# Tuning a nanobody against acyl carrier protein

The target is acyl carrier protein from Enterobacterales.

Target sequence: MVDKIEARIFELVAPYNGRSWLTFKKPILTGDSSLNHTMKMDEQEAMDLLDEIFTEFHLEHDALDFSTYFPGSKTQSKPLTINMLIESAKAGRWLY

Starting nanobody, numbered sequentially rather than by an antibody scheme: QVQLQESGGGLVQPGGSLTLSCAASGYTFSTYNHGWFRQAPGKENEGVAAILASDGTKTYADSVKGRFTISRDNAKDTVYLRMNSLKPEDTAIYYCASGNRPTPPPKGTTYWGQGTQVTVSS

Predicted complex (target, then binder):
Amino acid sequence: MVDKIEARIFELVAPYNGRSWLTFKKPILTGDSSLNHTMKMDEQEAMDLLDEIFTEFHLEHDALDFSTYFPGSKTQSKPLTINMLIESAKAGRWLY
Amino acid sequence: QVQLQESGGGLVQPGGSLTLSCAASGYTFSTYNHGWFRQAPGKENEGVAAILASDGTKTYADSVKGRFTISRDNAKDTVYLRMNSLKPEDTAIYYCASGNRPTPPPKGTTYWGQGTQVTVSS
Repeated sequence: MVDKIEARIFELVAPYNGRSWLTFKKPILTGDSSLNHTMKMDEQEAMDLLDEIFTEFHLEHDALDFSTYFPGSKTQSKPLTINMLIESAKAGRWLY
Repeated sequence: QVQLQESGGGLVQPGGSLTLSCAASGYTFSTYNHGWFRQAPGKENEGVAAILASDGTKTYADSVKGRFTISRDNAKDTVYLRMNSLKPEDTAIYYCASGNRPTPPPKGTTYWGQGTQVTVSS
């Protein structure tokens, strides 16, 4: 059975996956890919995408601590993976 | 408003040469990466060449290395693709693209021209 929530999450993420000017290739995204480390989205792009996902799946927007994943000037951050989004959407609440 | 206008396409014999131009407006040209992409009928759009704003680094697809040269003129807000030793496989619509990130960013931050046809036919 095709997982409709998983497919929808990848559909929403896909426009943010761009080709490299150096290699001309898009990364292949999997559930282990992250918005902040694999895709290297900036804060505004990530906020826009998260807002879309949380709105569509009725997740509470203040449940996600954004600074855990995008800490501004600090160098360490927890990866925000596509699997985390999928599992939270399936649960109807942010799990992480 | 950002605009990219390609020109210089046409019909050429195998082994021939063409130079494509892309005139840009509506943004600070020197701070943007620029590149050329192409699409042949029935094929996916593929990258051909790019020039980085940061240091002028040039990159090329393996299929065009040694035959094509990308360049830019920041005074004329124009990027060029000089194509030598053209082959029938180079037949495609060629598109100019620009953006200000190392990876093309999502939604509306990569700008594309309307394309110019290059046909290499014996």

All structures and binding outcomes here are computed predictions, and none has been measured at the bench.

## Step 1: S98I, T103W, P104E

These replacements fall in the nanobody's CDR3. The starting design, our first reference, cannot be placed reliably on the target, so the old residues have no assignable contacts. The predicted effect is neutral. Placement remains uncertain, and we keep the starting design.

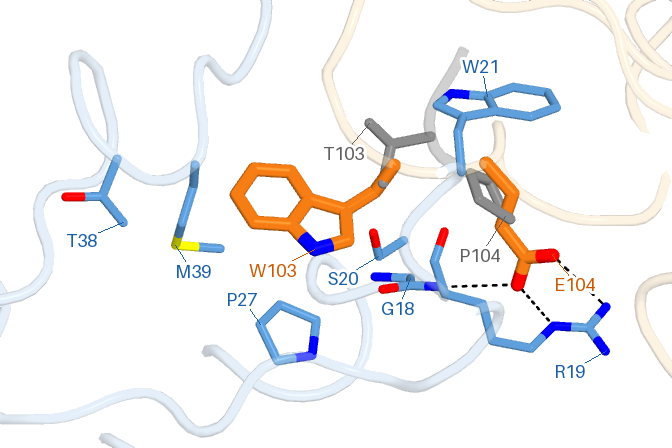
T103W and P104E near target R19, S20 and W21, with old side chains gray, new ones orange and target residues blue. Each close-up shows one of several predicted models, with close polar atoms joined by dashes; the text goes by what most predictions agree on, which may be fewer bonds.

## Step 2: A97V, G99F, R101L

Three CDR3 residues, again without known partners, become hydrophobic. The combination is computed to be unfavorable. No trustworthy complex emerges, so contacts cannot explain the loss.

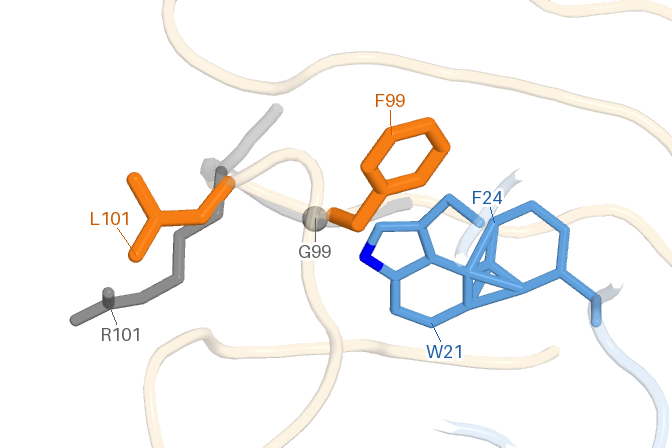
R101L and G99F near target W21 and F24, with the old binder overlaid on the new pose.

## Step 3: P104K, T110V

A CDR3 proline becomes lysine and a threonine becomes valine, neither having an established contact. The pair is predicted to strengthen binding and becomes the reference. The nanobody now has a defined position, although neither new residue touches the target consistently. The benefit may be indirect, through the shape of the loop.

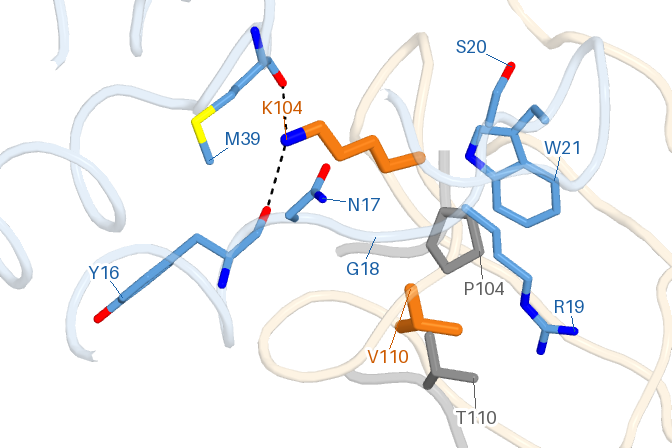
P104K and T110V with target Y16 through W21.

## Step 4: G35N, P105F

Binder G35, in CDR1, grazes target W21, while P105 in CDR3 has no lasting partner. Enlarging both comes out behind in the prediction. The binding mode becomes uncertain, perhaps because a side chain at 35 takes space the tryptophan needs, though the phenylalanine could also be responsible.

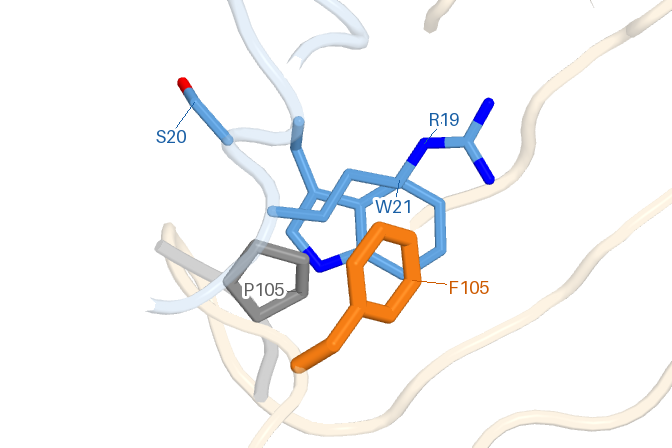
P105F near target R19, S20 and W21.

## Step 5: T59D, P106F

In CDR2, T59 hydrogen-bonds to the backbone of target W21 and rests against L22. P106 in CDR3 makes no consistent contact. The two replacements are predicted to weaken binding, and the model no longer settles on a pose. A charged aspartate plausibly suits the leucine's greasy surface poorly, but its effect is not separated from that of P106F.

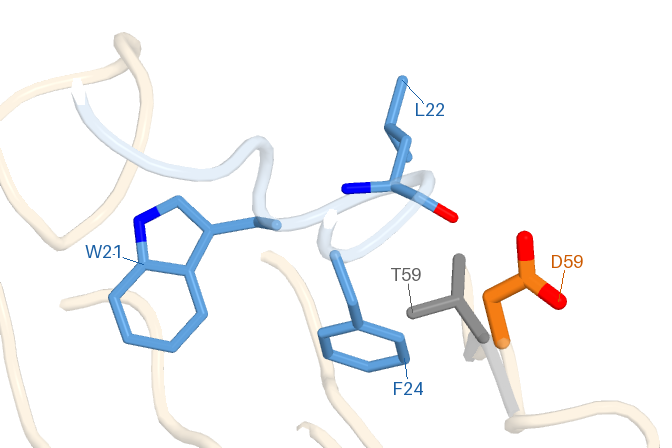
T59D near target W21, L22 and F24, with the variant overlaid on the earlier pose.

## Step 6: R101G, K104H

Within CDR3, R101 leans on target E45 and K104 has no regular partner. This pair is predicted to be helpful, and both replacements enter the reference.

The backbones of G101 and P102 now hydrogen-bond to target W21. H104 pairs its backbone with that of target R19 and lies against R19 and W21, while binder P102 and T103 reach target K40 and G18, respectively. Glycine's flexibility may let the loop follow the target more closely, and a mostly neutral histidine should tolerate an arginine neighbor better than lysine does.

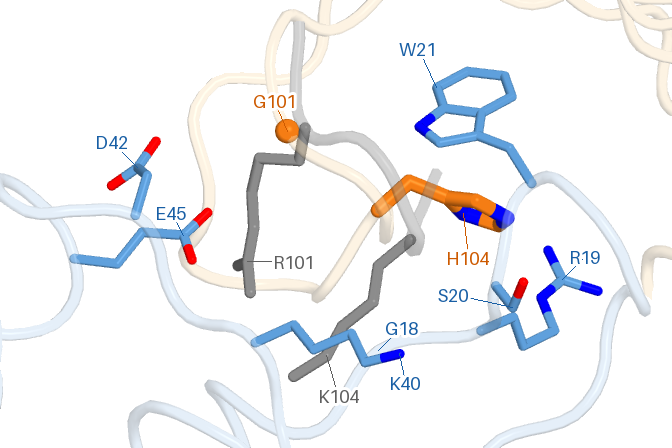
K104H and R101G with target R19, W21, K40 and E45.

## Step 7: G35I, P106Y

G35 still just brushes target W21, and P106 now sits against target P15. The predicted effect of replacing them is strongly negative. The complex loses its defined arrangement. Isoleucine may crowd the tryptophan, or tyrosine may spoil a compact proline-to-proline fit.

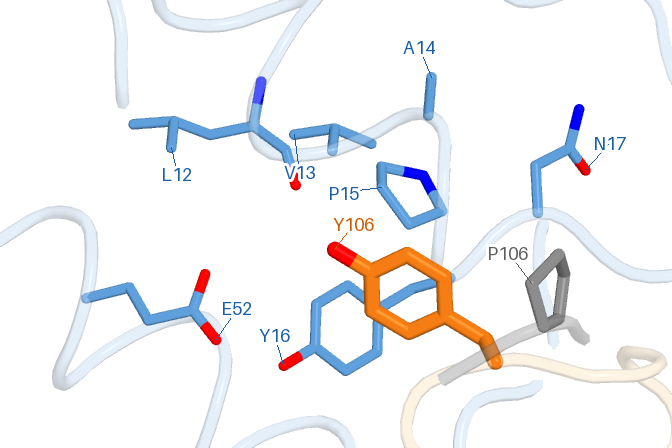
P106Y near target P15 and Y16, with the variant overlaid on the earlier pose.

## Step 8: G99A, N100K

These CDR3 neighbors make only glancing contacts, G99 with target W21 and N100 with target D42. The replacements are predicted to be harmless but bring no gain, so the reference stands.

A99 remains at the edge of W21, and K100 finds no stable partner despite the nearby acid. Binder P105 picks up target E45, while T103 loses a backbone hydrogen bond to W21. Positive charge alone seems to achieve little unless it is placed to pair.

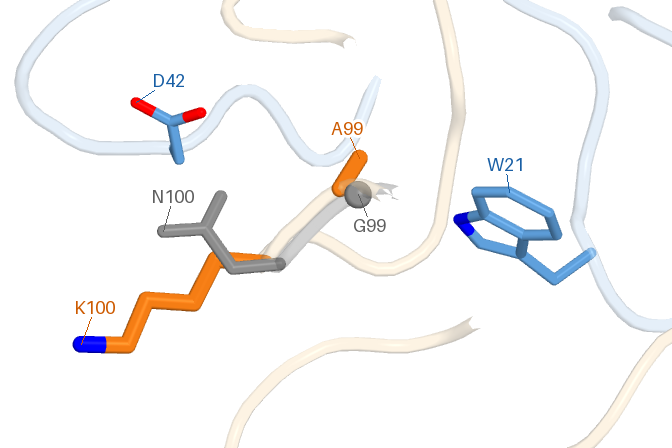
G99A and N100K with target W21 and D42.

## Step 9: T59V, T103M, P105R

Binder T59 holds the backbone of target W21 and touches L22. T103 lies along target G18 to S20 with a backbone hydrogen bond to W21, and P105 covers Y16 and G18. The variant comes out about level in the prediction and is not adopted.

V59 gives up the hydrogen bond but contacts both L22 and F24. M103 takes over the backbone pairing with R19 from H104, which turns to target P15 and Y16. R105 has no lasting contact. Gains and losses appear to cancel, suggesting that the threonine hydroxyl at 59 is not indispensable.

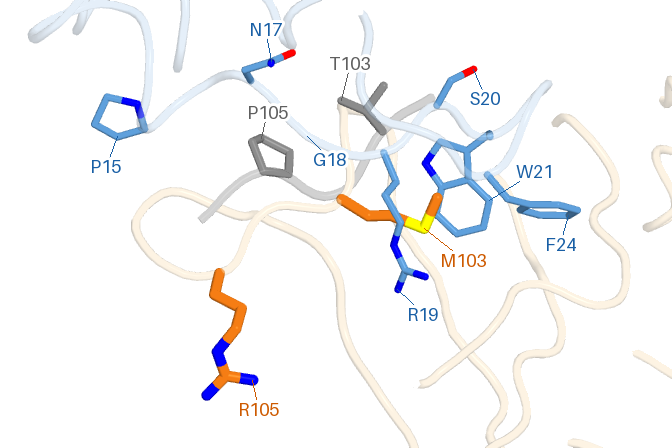
T103M and P105R with target P15 and N17 through W21.

## Step 10: G99S, G108Q

Two CDR3 glycines gain side chains, G99 at the fringe of target W21 and G108 at that of E45. The change is computed to be unfavorable.

S99 touches and hydrogen-bonds to W21, and Q108 skims target Y16. However, the nanobody shifts, and the backbone hydrogen bonds from G101 and P102 to W21 disappear. The new bond probably does not repay those it displaces.

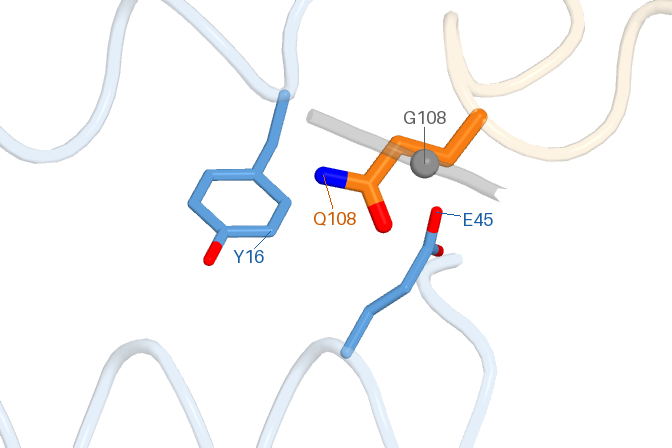
G108Q with target Y16 and E45.

## Step 11: P105S, G108S, T109R

In CDR3, P105 rests on target Y16 and G18, while G108 and T109 only skirt target E45. The trio comes out far ahead in the prediction and becomes the reference.

R109 forms a salt bridge with target D42, lies against Q44 and E45, and hydrogen-bonds to E45 through its backbone. S105 contacts Y16 and N17, and S108 stays peripheral. Binder T103 now pairs with the backbone of R19, though some contacts go, including P102's hydrogen bond to W21. A long cationic side chain reaching this acidic patch is the most natural explanation, but the serines may share the credit.

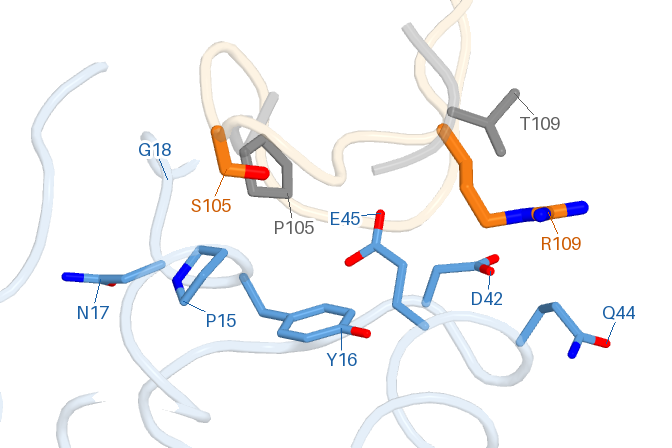
P105S and T109R with target Y16, N17, D42, Q44 and E45.

## Step 12: G35L, K107I

G35 borders target W21. K107, in CDR3, pairs its backbone with target P15 and lies against P15 and Y16. These replacements are predicted to weaken binding severely, leaving no dependable pose. Crowding at 35 is again a suspect, and a β-branched isoleucine at 107 might also distort the backbone pairing.

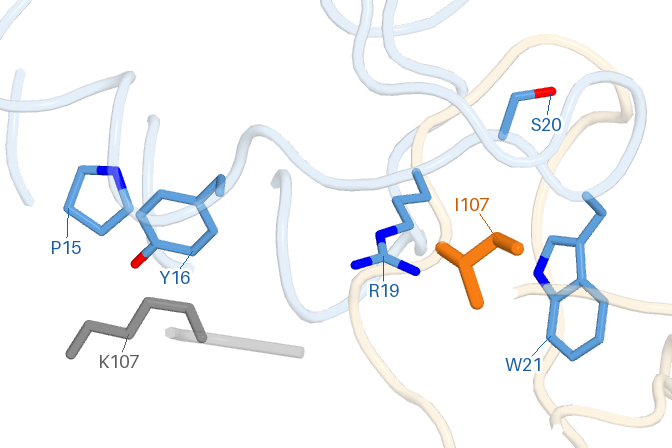
K107I near target P15 and Y16, with the variant overlaid on the earlier pose.

## Step 13: N33S, G35W, T103V

All three binder residues adjoin target W21: N33 in CDR1 and T103 press against it, and G35 touches it lightly. T103 also bonds to the R19 backbone. The set is computed to be highly unfavorable, and the nanobody can no longer be placed with confidence. A second tryptophan may simply fill the space that receives the target's own, although the other replacements alter that space too.

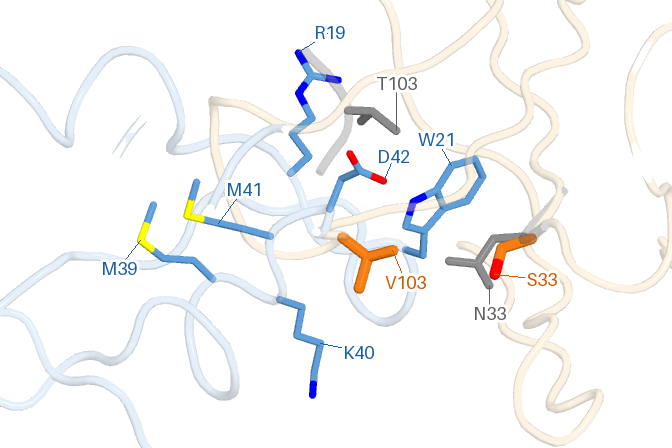
T103V and N33S near target R19 and W21, with the variant overlaid on the earlier pose.

## Step 14: N33V, P102H

Binder N33 contacts target W21, and P102 contacts G18. The variant comes out far behind in the prediction.

V33 still touches W21 and H102 gains a backbone hydrogen bond to it. Yet binder L52 and T103 lose their packing on that ring, and T103 loses its backbone pairing with R19. The tryptophan seems less well enclosed, though the contacts do not clearly account for so large a drop.

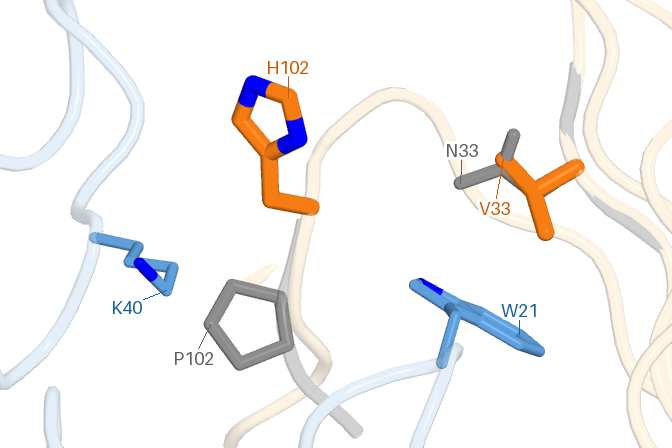
P102H and N33V near target W21 and K40, with the old binder overlaid on the new pose.

## Step 15: G101R, S105P, R109T

Three positions return to their starting residues. In the reference, G101 hydrogen-bonds to target W21, S105 touches Y16 and N17, and R109 bridges to D42 while contacting Q44 and E45. The reversal is predicted to be very harmful.

R101 looks well connected, keeping the W21 bond and adding a salt bridge to E45 and hydrogen bonds to the backbones of target M39 and K40. P105 covers Y16 to G18. But T109 retains only the backbone bond to E45, and T103 loses its backbone pairing with R19 and its packing on W21. An arginine at 101 apparently cannot stand in for one at 109.

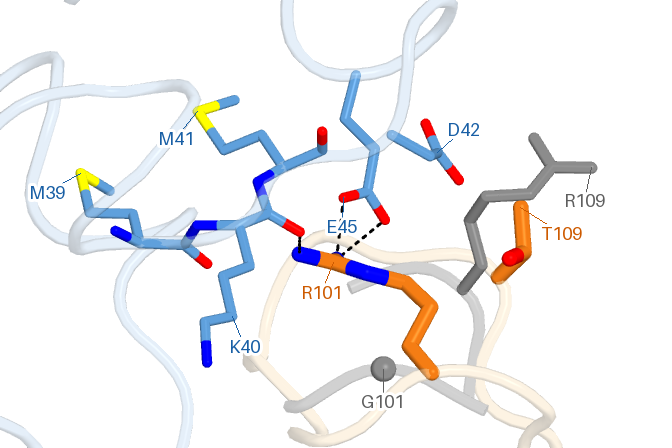
G101R and R109T near target K40, D42 and E45, with the old binder overlaid on the new pose.

## Step 16: T57A, S105E

T57 in CDR2 makes marginal contact with target L22, and S105 lies on Y16 and N17. The predicted effect is negative.

A57 has no steady contact. E105 spans Y16 to G18 but brings its charge close to target E45. Binder R109 switches from D42 to target D48, and L52 leaves W21. Repulsion between the glutamates is a likely contributor.

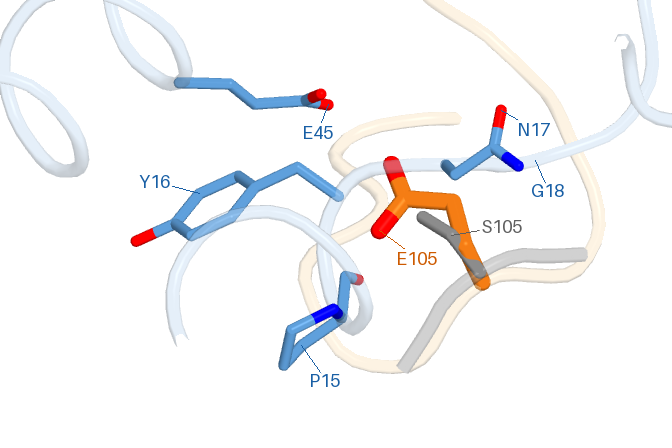
S105E with target Y16, N17, G18 and E45.

## Step 17: N33L, N100Q, R109P

N33 flanks target W21, N100 grazes K40 to D42, and R109 engages D42, Q44 and E45. The combination is predicted to weaken binding greatly, and no reliable pose survives. Proline has neither a charge for the salt bridge nor a backbone NH to donate, which could explain the loss, though leucine may also disturb the fit around W21.

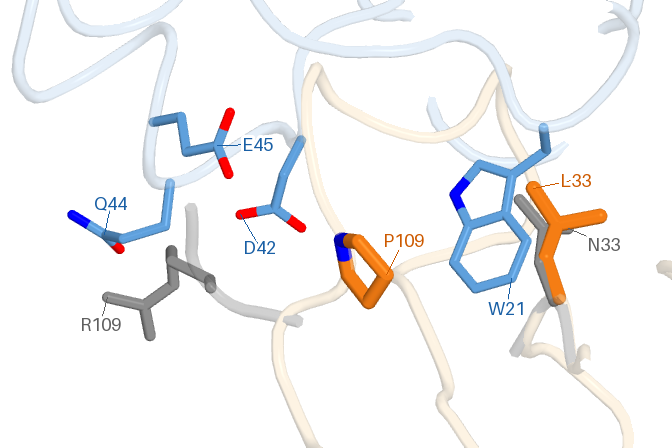
R109P and N33L near target W21, D42 and E45, with the variant overlaid on the earlier pose.

## Step 18: H104F, R109T

H104 rests against target R19, and R109 holds the acidic patch around D42. This pair is computed to be strongly unfavorable.

F104 contacts R19 and W21 and takes over the R19 backbone pairing from T103, but T109 has no lasting contact. Every variant that removes R109 falls sharply, which points to its importance, although it is never replaced alone.

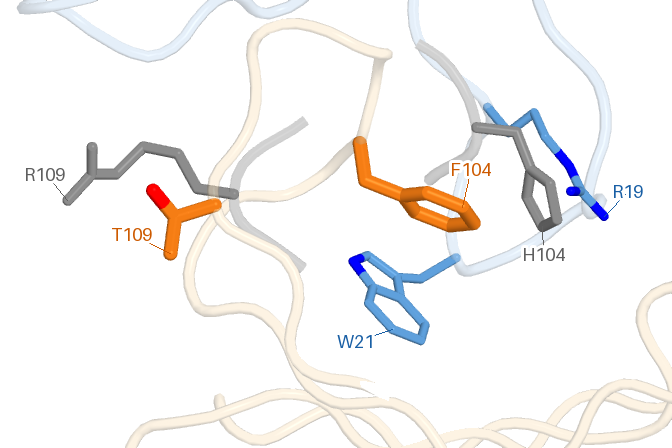
H104F and R109T with target R19 and W21, with the old binder overlaid on the new pose.

## The resulting design

The best design is the reference from step 11: QVQLQESGGGLVQPGGSLTLSCAASGYTFSTYNHGWFRQAPGKENEGVAAILASDGTKTYADSVKGRFTISRDNAKDTVYLRMNSLKPEDTAIYYCASGNGPTHSPKSRVYWGQGTQVTVSS

It carries R101G, P104H, P105S, G108S, T109R and T110V, all in CDR3. It comes out far ahead of the start in the prediction, with a confidently modelled interface.

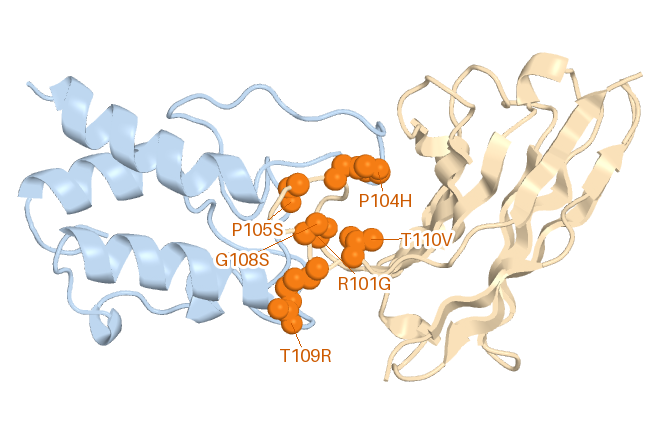
The whole final complex, with the target pale blue, the binder pale orange and side chains that differ from the start as orange spheres.

## What this target wants

The predictions favor a roomy, largely nonpolar cradle for target W21 and its neighbors L22 and F24. Binder N33, F37, L52, T103 and V110 surround the tryptophan, while A50, L52, T59 and F37 cover the neighbors. Glycine looks safest at 35 and asparagine at 33, since every variant changing either loses ground, though always alongside other replacements.

They also favor a CDR3 that follows the target loop through backbone hydrogen bonds: G101 to W21, T103 to R19 and K107 to P15. A flexible glycine at 101, histidine at 104, a small neutral residue at 105 and proline at 106 suit this arrangement. Finally, they favor arginine at 109, reaching the target's D42, Q44 and E45.

The changes to avoid, by these predictions, are added bulk at 35 or 106, acidic residues at 59 or 105, and new contacts that come at the cost of the hold on W21 or the acidic patch.